How does a protein loop bind a surface that is both greasy and charged? The site on our target, an EthD family reductase from Sulfobacillus, is largely helical and mixes hydrophobic side chains with arginines, an aspartate and a glutamine. A binder has to cover the former without stranding the polar groups of the latter. Ours is a nanobody, numbered sequentially along the chain, as is the target. All structures and binding effects here come from computation, with nothing measured.

Target: MVSLFALYRRPADEAAFLDYYRNHHVPLARTMPGLLSLEWGHPSALAPGESAEWYIVAEMRFANRAAMDAALASSEGRAALRDVQQFAGNLVTMRVVNWE

Starting nanobody: QVQLVESGGGPVEAGGSLRLSCAASGRIFDDDLIAWFRQAPGKEREFLSVLRWSGELLSIADSVKGRFTMSRDPAKITVYLQMNGLKPEDTAVYYCAATDPDFILFARAWWAYEDWGQGTQVTVSS

Predicted starting complex, target first:
Amino acid sequence: MVSLFALYRRPADEAAFLDYYRNHHVPLARTMPGLLSLEWGHPSALAPGESAEWYIVAEMRFANRAAMDAALASSEGRAALRDVQQFAGNLVTMRVVNWE
Amino acid sequence: QVQLVESGGGPVEAGGSLRLSCAASGRIFDDDLIAWFRQAPGKEREFLSVLRWSGELLSIADSVKGRFTMSRDPAKITVYLQMNGLKPEDTAVYYCAATDPDFILFARAWWAYEDWGQGTQVTVSS
Repeated sequence: MVSLFALYRRPADEAAFLDYYRNHHVPLARTMPGLLSLEWGHPSALAPGESAEWYIVAEMRFANRAAMDAALASSEGRAALRDVQQFAGNLVTMRVVNWE
Repeated sequence: QVQLVESGGGPVEAGGSLRLSCAASGRIFDDDLIAWFRQAPGKEREFLSVLRWSGELLSIADSVKGRFTMSRDPAKITVYLQMNGLKPEDTAVYYCAATDPDFILFARAWWAYEDWGQGTQVTVSS
């Protein structure tokens, strides 16, 4: 099991960013072949009253590394990667987790 | 879409040098990304180096830093990989690849690249 995480810092226009993310980017990302699940949300800071470092965290799950690579190489995956670069290229960090 | 053709591979003794060429044709923009990868038998494609077509070197893999140098010749529409101090572990098929700047965040990952050459074999004997 492998997870691809996308971590987004807070944008200048939160409402416009969230609207695009929820209504355009997420539906596009859900088209990737071999994607088992996509969940996303707003992190909260551990301490009350503090700002979280990340505005949005998304987890995309795949059966294994090969399945994830094939999804990202697909036409659907490339479209999602292009989209994330365009709307959030200066805000996004992406990481792969290989679960124990 | 860019057409890419690698050349300059072949057998070489350990410690030797080779210069690979990647001739490009089709439409190339200054901000397009051109990269070298290699693939040894049974392994995944390994990132080596990437530049913008404008000439800006963006990244080089630590495993080859100091030994490999990427460059381009805009007049010949060609990129080069100068490989020095070759070792048997450098034996692989070497590929050049191209993509547009919308994939710059992923420039070190093989799945970000749309256009690939056929590859050229480099074989380093001990």

The site runs from Asp69 to Met94 of the target, and the nanobody meets it mainly through its CDR3 loop. Changes lie in that loop unless noted. Each trial modifies the best design so far, called the parent.

## Trial 1: positions 101, 102 and 111

We change proline 101 to lysine, aspartate 102 to glutamine and tryptophan 111 to asparagine. Against the parent, the variant ranks far lower for predicted binding, and it cannot be placed reliably on the target. In the parent, Asp102 pairs with the target's Arg82, while Trp111 covers its Asp69, Leu72, Ala73 and Leu81. Losing that large ring is a plausible cause, though the new lysine also brings positive charge toward a site bearing arginines.

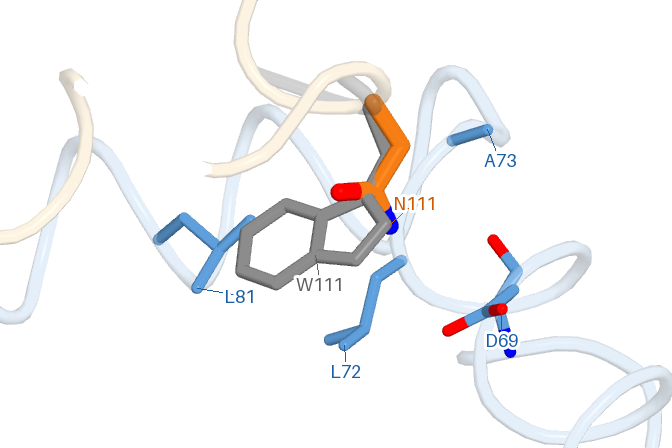
Tryptophan 111 to asparagine, laid onto the parent's pose near Asp69, Leu72, Ala73 and Leu81, with the old side chain gray, the new one orange and target residues blue. These views use one predicted model apiece and draw its polar contacts as dashes; the description keeps to bonds found in a majority of the models.

## Trial 2: position 112

The alanine 112 to glycine variant shows better predicted binding and becomes the parent. Either residue makes a backbone hydrogen bond to the target's Arg78, so the contacts do not explain the gain.

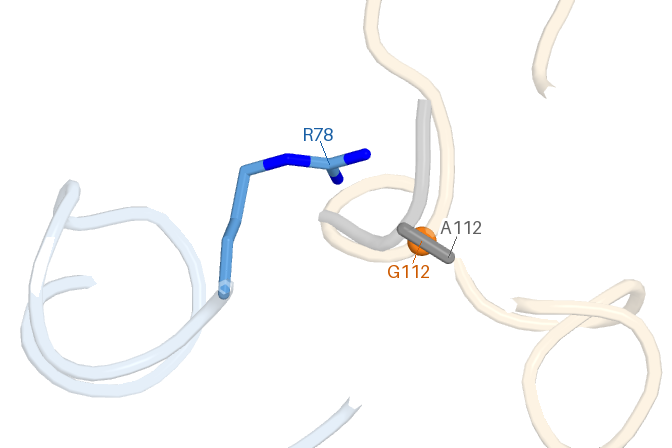
Alanine 112 to glycine, with the target's Arg78.

## Trial 3: positions 99 and 101

With threonine 99 changed to isoleucine and proline 101 to glycine, the nanobody's hold is expected to loosen greatly. Position 99 only grazes the target's Arg78 either way, but position 101 loses its backbone hydrogen bond to Gln85. Further along the loop, Phe103 leaves the target's Leu81, Trp110 leaves Ala73, and Trp111 loses its backbone bond to Arg78. Proline restricts a backbone and glycine frees it, so the loop may have lost its shape, although Ile99 could contribute.

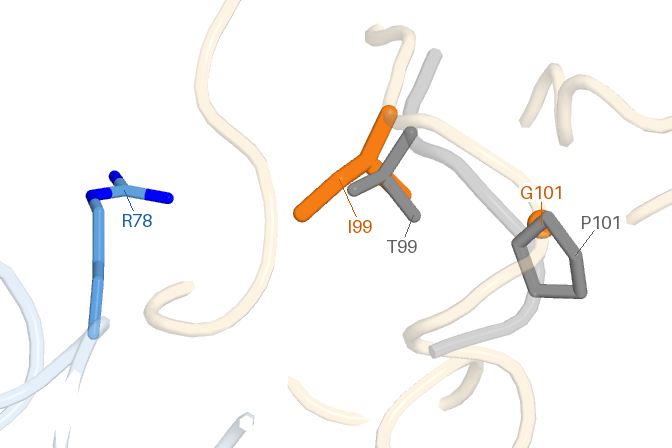
Proline 101 to glycine and threonine 99 to isoleucine, with the target's Arg78.

## Trial 4: positions 102 and 103

Changing aspartate 102 to glycine and phenylalanine 103 to leucine ranks above the parent for predicted binding, and both changes carry forward. Leu103 lies against the target's Arg78, Leu81 and Arg82, as the ring did. Gly102 gives up the salt bridge to Arg82, and Gly112 loses its backbone bond to Arg78, but the nanobody's Glu114 now pairs with Arg82. One acid seems able to cover for another, though we cannot say which change brings the gain.

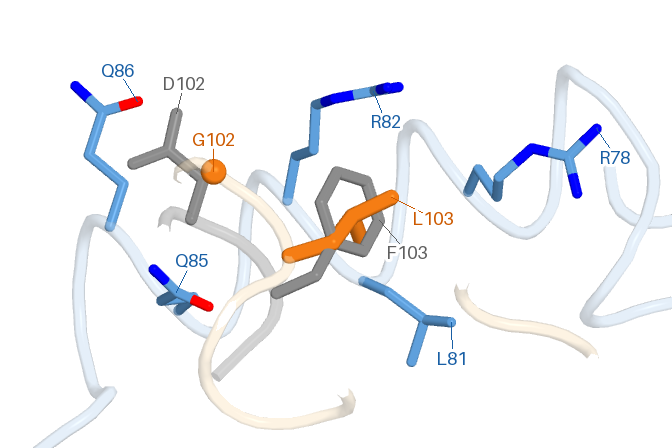
Phenylalanine 103 to leucine and aspartate 102 to glycine, with the target's Arg78, Leu81, Arg82, Gln85 and Gln86.

## Trial 5: position 114

The glutamate 114 to phenylalanine variant shows poorer computed binding. Glutamate rests against the target's Arg78 and forms salt bridges with Arg78 and Arg82. Phenylalanine keeps the packing but has no charge to offer, which suggests that the carboxylate is what matters here.

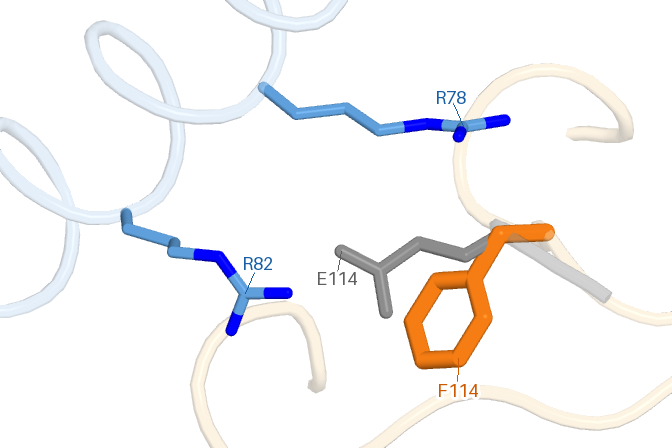
Glutamate 114 to phenylalanine, with the target's Arg78 and Arg82.

## Trial 6: positions 103 and 104

Once leucine 103 becomes asparagine and isoleucine 104 becomes threonine, the predicted hold weakens sharply, and no dependable binding arrangement emerges. The parent's Leu103 sits among the target's Arg78, Leu81 and Arg82, while Ile104 bonds to Gln85 through its backbone. Arginine has a hydrocarbon stem beneath its charged tip, so this patch is greasier than it sounds. A short polar amide probably suits it badly, but the two changes are not separated.

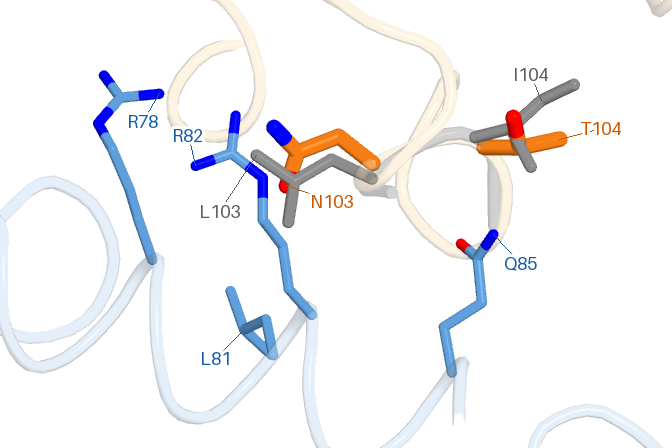
Leucine 103 to asparagine and isoleucine 104 to threonine, with the target's Arg78, Leu81, Arg82 and Gln85.

## Trial 7: position 100

Compared with the parent, aspartate 100 to isoleucine ranks far lower for predicted binding. The salt bridge to the target's Arg82 gives way to a glancing contact. The nanobody's Thr99 and Pro101 pick up hydrogen bonds to that arginine, but Pro101 loses its bond to Gln85 and Leu103 slips off Arg78. Neutral partners appear to be a poor substitute for this acid.

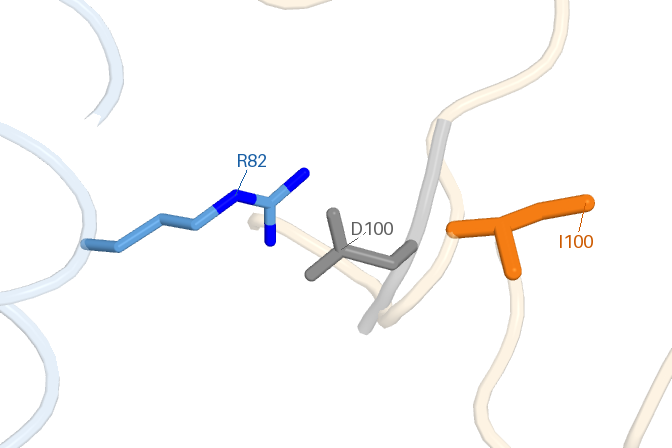
Aspartate 100 to isoleucine, with the target's Arg82.

## Trial 8: position 104

The isoleucine 104 to arginine variant shows essentially unchanged predicted binding, and the parent stays. Both residues hydrogen-bond to the target's Gln85 through the backbone. A contact made by the main chain can survive a very different side chain, which probably explains the tolerance.

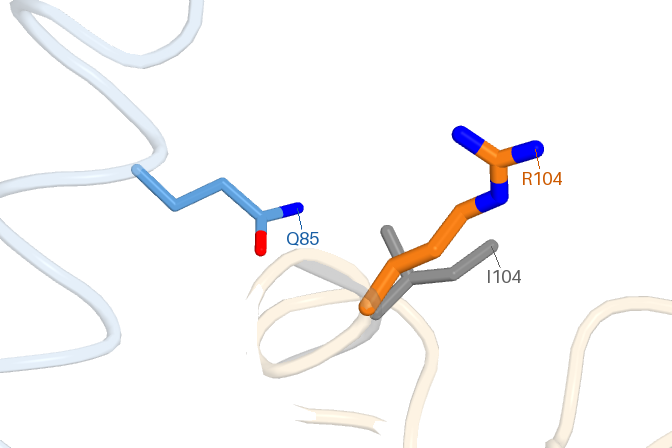
Isoleucine 104 to arginine, with the target's Gln85.

## Trial 9: positions 100 and 102

If we change aspartate 100 to threonine and glycine 102 to asparagine, the hold is expected to loosen. Thr100 makes no lasting contact where aspartate paired with the target's Arg82. Asn102 now leans on that arginine, and Leu103 loses Arg78. As in trial 7, removing the charge at 100 is the likely cost, though here it is not isolated.

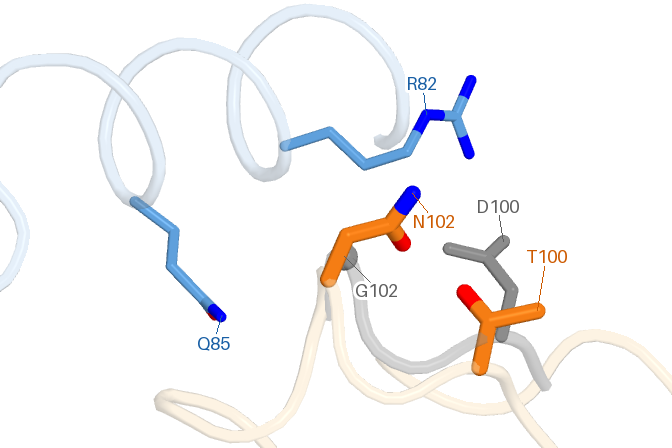
Glycine 102 to asparagine and aspartate 100 to threonine, with the target's Arg82 and Gln85.

## Trial 10: positions 105 and 113

Leucine 105 to valine with tyrosine 113 to phenylalanine ranks far below the parent in predicted binding. Val105 keeps leucine's backbone bond to the target's Gln85 and its packing against Gln85 and Gly89. Phe113 gains a backbone bond to Arg78, while Leu103 trades its contact with Arg78 for a backbone bond to Gln85. These modest shifts do not account for so large a drop.

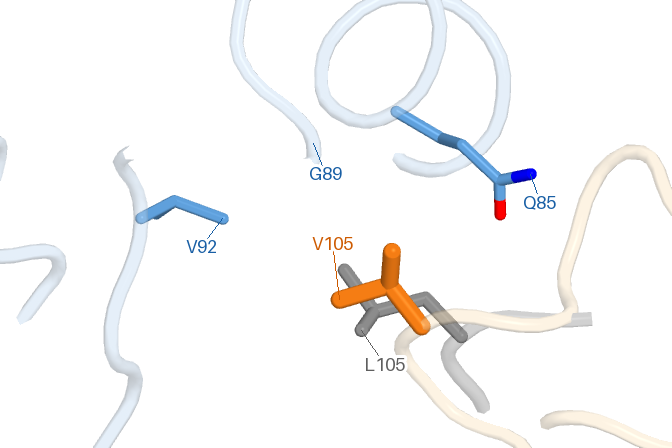
Leucine 105 to valine, with the target's Gln85, Gly89 and Val92.

## Trial 11: position 34

The isoleucine 34 to methionine variant, altered in CDR1, shows about the same computed binding and is not kept. Neither side chain makes sustained contact with the target, so exchanging one hydrophobic residue for another here presumably leaves the interface alone.

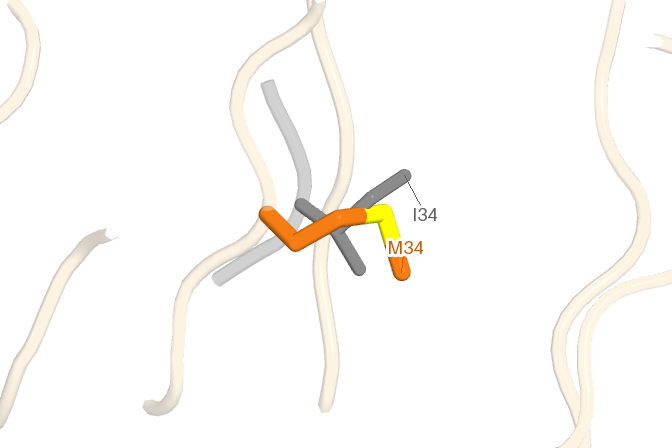
Isoleucine 34 to methionine, with no target residue near enough to be drawn.

## Trial 12: positions 103, 111 and 112

With leucine 103 changed to methionine, tryptophan 111 to phenylalanine and glycine 112 back to alanine, the hold is predicted to tighten. This design becomes the parent. Met103 keeps the contacts with the target's Arg78, Leu81 and Arg82, and position 112 just brushes Arg78 either way. Phe111 still covers Leu72, Ala73 and Leu81 but no longer reaches Asp69, and the nanobody's Phe106 loses Val84. The smaller ring may fit the hydrophobic patch more neatly, but this trial alone cannot assign credit.

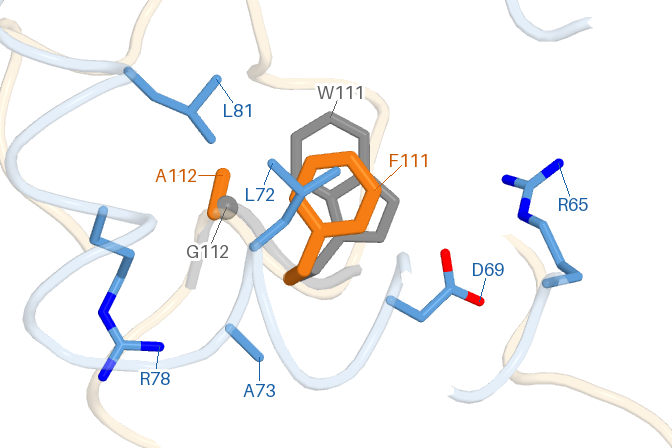
Tryptophan 111 to phenylalanine and glycine 112 to alanine, with the target's Arg65, Asp69, Leu72, Ala73, Arg78 and Leu81.

## Trial 13: positions 103, 105 and 111

Changing methionine 103 to leucine, leucine 105 to glycine and phenylalanine 111 to tryptophan ranks below the parent for predicted binding. Position 103 keeps its partners, and Trp111 reaches the target's Asp69 again. Gly105 retains its backbone bond to Gln85 but has no side chain to lay against it, and the nanobody's Pro101 and Ile104 lose their bonds to that glutamine. Leu105 may help seat this stretch of loop, although the other changes could equally explain the decline.

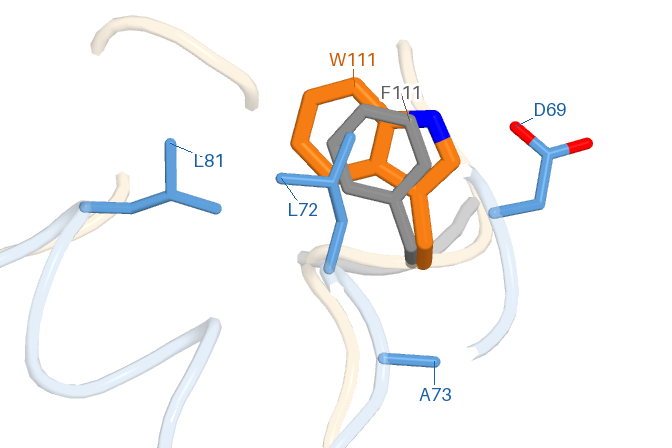
Phenylalanine 111 to tryptophan, with the target's Asp69, Leu72, Ala73 and Leu81.

## Trial 14: positions 106 and 114

The variant with phenylalanine 106 changed to arginine and glutamate 114 to aspartate shows much poorer predicted binding, and its position on the target is uncertain. The parent's Phe106 lies against the target's Leu81 and Met94, where a charge would be costly to bury. Aspartate keeps the charge at 114 but may be too short to reach both Arg78 and Arg82. Either change could be responsible.

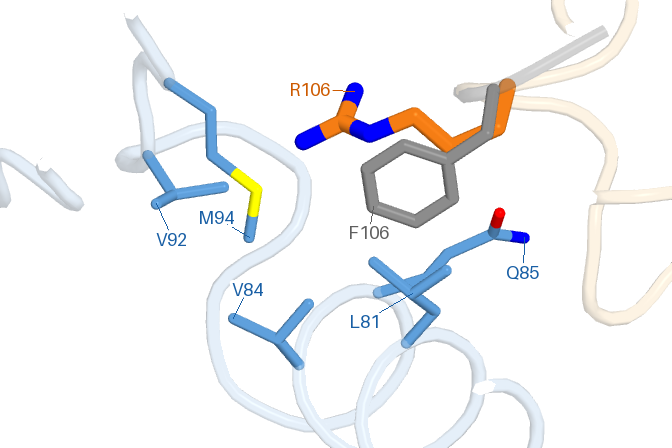
Phenylalanine 106 to arginine, with the target's Leu81, Val84, Gln85, Val92 and Met94.

## Trial 15: positions 110 and 113

When tryptophan 110 becomes lysine and tyrosine 113 becomes glutamate, the hold is expected to slacken severely, with no trustworthy model of the complex. In the parent, Trp110 covers the target's Asp69 and Ala73, and Tyr113 skims Arg78. Lysine near aspartate and glutamate near arginine look attractive on paper, but those possible pairings apparently cannot replace the aromatic rings.

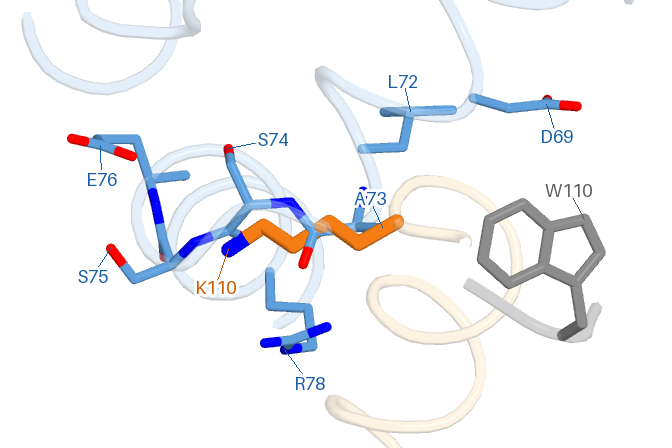
Tryptophan 110 to lysine, laid onto the parent's pose near the target's Asp69, Leu72, Ala73, Ser74, Ser75, Glu76 and Arg78.

## Trial 16: position 111

On its own, phenylalanine 111 to tryptophan ranks below the parent for predicted binding. Tryptophan keeps the contacts with the target's Leu72, Ala73 and Leu81, and adds Asp69 and a backbone bond to Arg78. However, its neighbor Trp110 loses Ala73, so the larger ring may crowd the loop. This isolates a preference for phenylalanine in this parent, and shows that more contacts need not mean a better design.

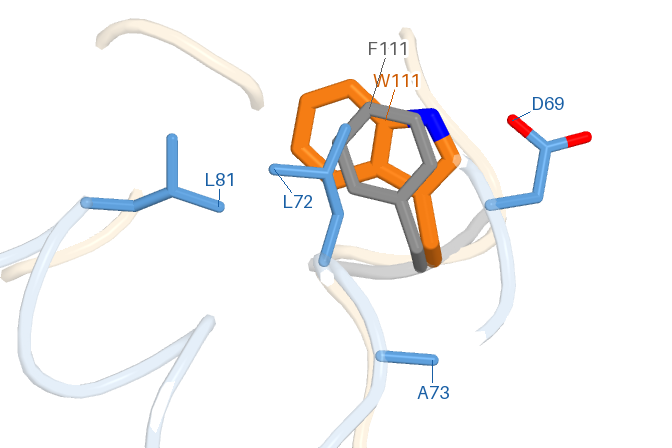
Phenylalanine 111 to tryptophan, with the target's Asp69, Leu72, Ala73 and Leu81.

## Trial 17: positions 105 and 106

The variant combining leucine 105 to phenylalanine with phenylalanine 106 to aspartate shows far poorer computed binding and finds no convincing placement. The parent's Leu105 rests on the target's Gln85, and Phe106 on Leu81 and Met94. As in trial 14, a charge is directed at hydrophobic surface, which is a likely cause, though extra bulk at 105 may also hurt.

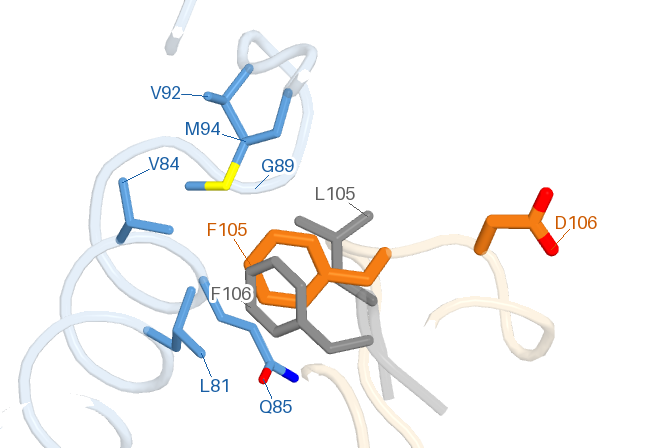
Leucine 105 to phenylalanine and phenylalanine 106 to aspartate, with the target's Leu81, Val84, Gln85, Gly89, Val92 and Met94.

## Trial 18: positions 110, 111 and 113

With tryptophan 110 changed to methionine, phenylalanine 111 to leucine and tyrosine 113 to phenylalanine, the predicted hold loosens greatly. Met110 falls away from the target's Asp69 and Ala73, Leu111 keeps Leu72 but loses Ala73 and Leu81, and Met103 leaves Arg78. New backbone bonds from positions 111 and 113 to Arg78 do not compensate. Broad rings seem to cover this helix better than aliphatic chains do, although Phe113 was also present in the large drop of trial 10.

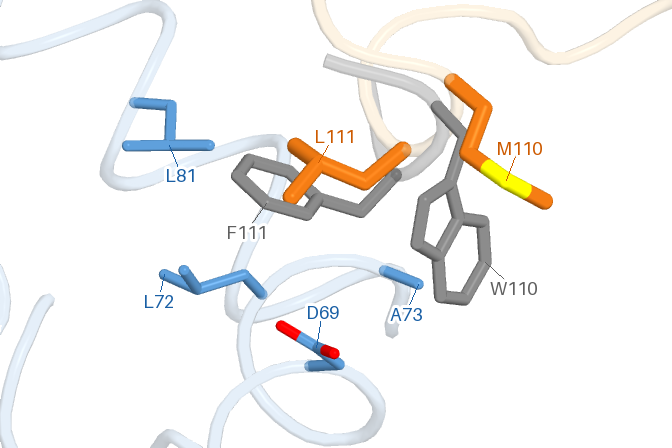
Phenylalanine 111 to leucine and tryptophan 110 to methionine, with the target's Asp69, Leu72, Ala73 and Leu81.

## What the target asks of a binder

The best design is the one from trial 12, which ranks far above the start in predicted binding and has a confidently modelled interface. Its net changes are aspartate 102 to glycine, phenylalanine 103 to methionine and tryptophan 111 to phenylalanine.

Final nanobody: QVQLVESGGGPVEAGGSLRLSCAASGRIFDDDLIAWFRQAPGKEREFLSVLRWSGELLSIADSVKGRFTMSRDPAKITVYLQMNGLKPEDTAVYYCAATDPGMILFARAWFAYEDWGQGTQVTVSS

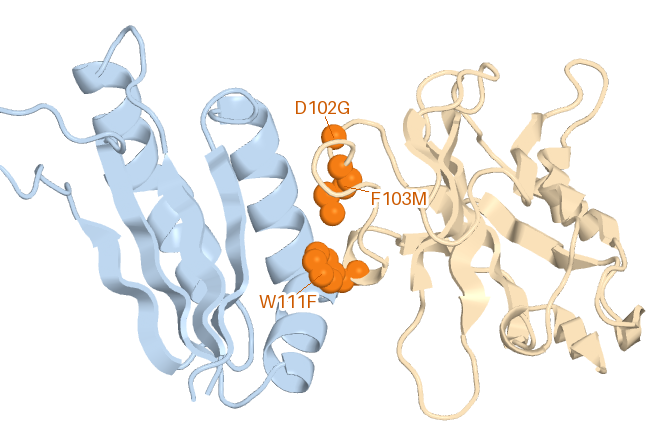
The final complex, with the target pale blue, the nanobody pale orange and the side chains that differ from the start as orange spheres.

The predictions favor acids at nanobody positions 100 and 114, with aspartate facing the target's Arg82 and glutamate reaching both Arg78 and Arg82. The acid at 102 is dispensable, at least alongside the change at 103. They favor hydrophobic residues around the target's Leu81: methionine or leucine at 103, phenylalanine at 106, and phenylalanine over tryptophan at 111, with Trp110 covering Asp69 and Ala73. The target's Gln85 is met by the backbone of Pro101, Ile104 and Leu105, and of these only 104 is shown to tolerate a different side chain.

The clearest thing to avoid is replacing Asp100 or Glu114 with a neutral residue. On evidence from combined changes, the predictions also argue against polar or charged side chains at 103, 106, 110 and 111, against giving up the rings at 110 and 111, and against disturbing Pro101, Leu105 or Tyr113.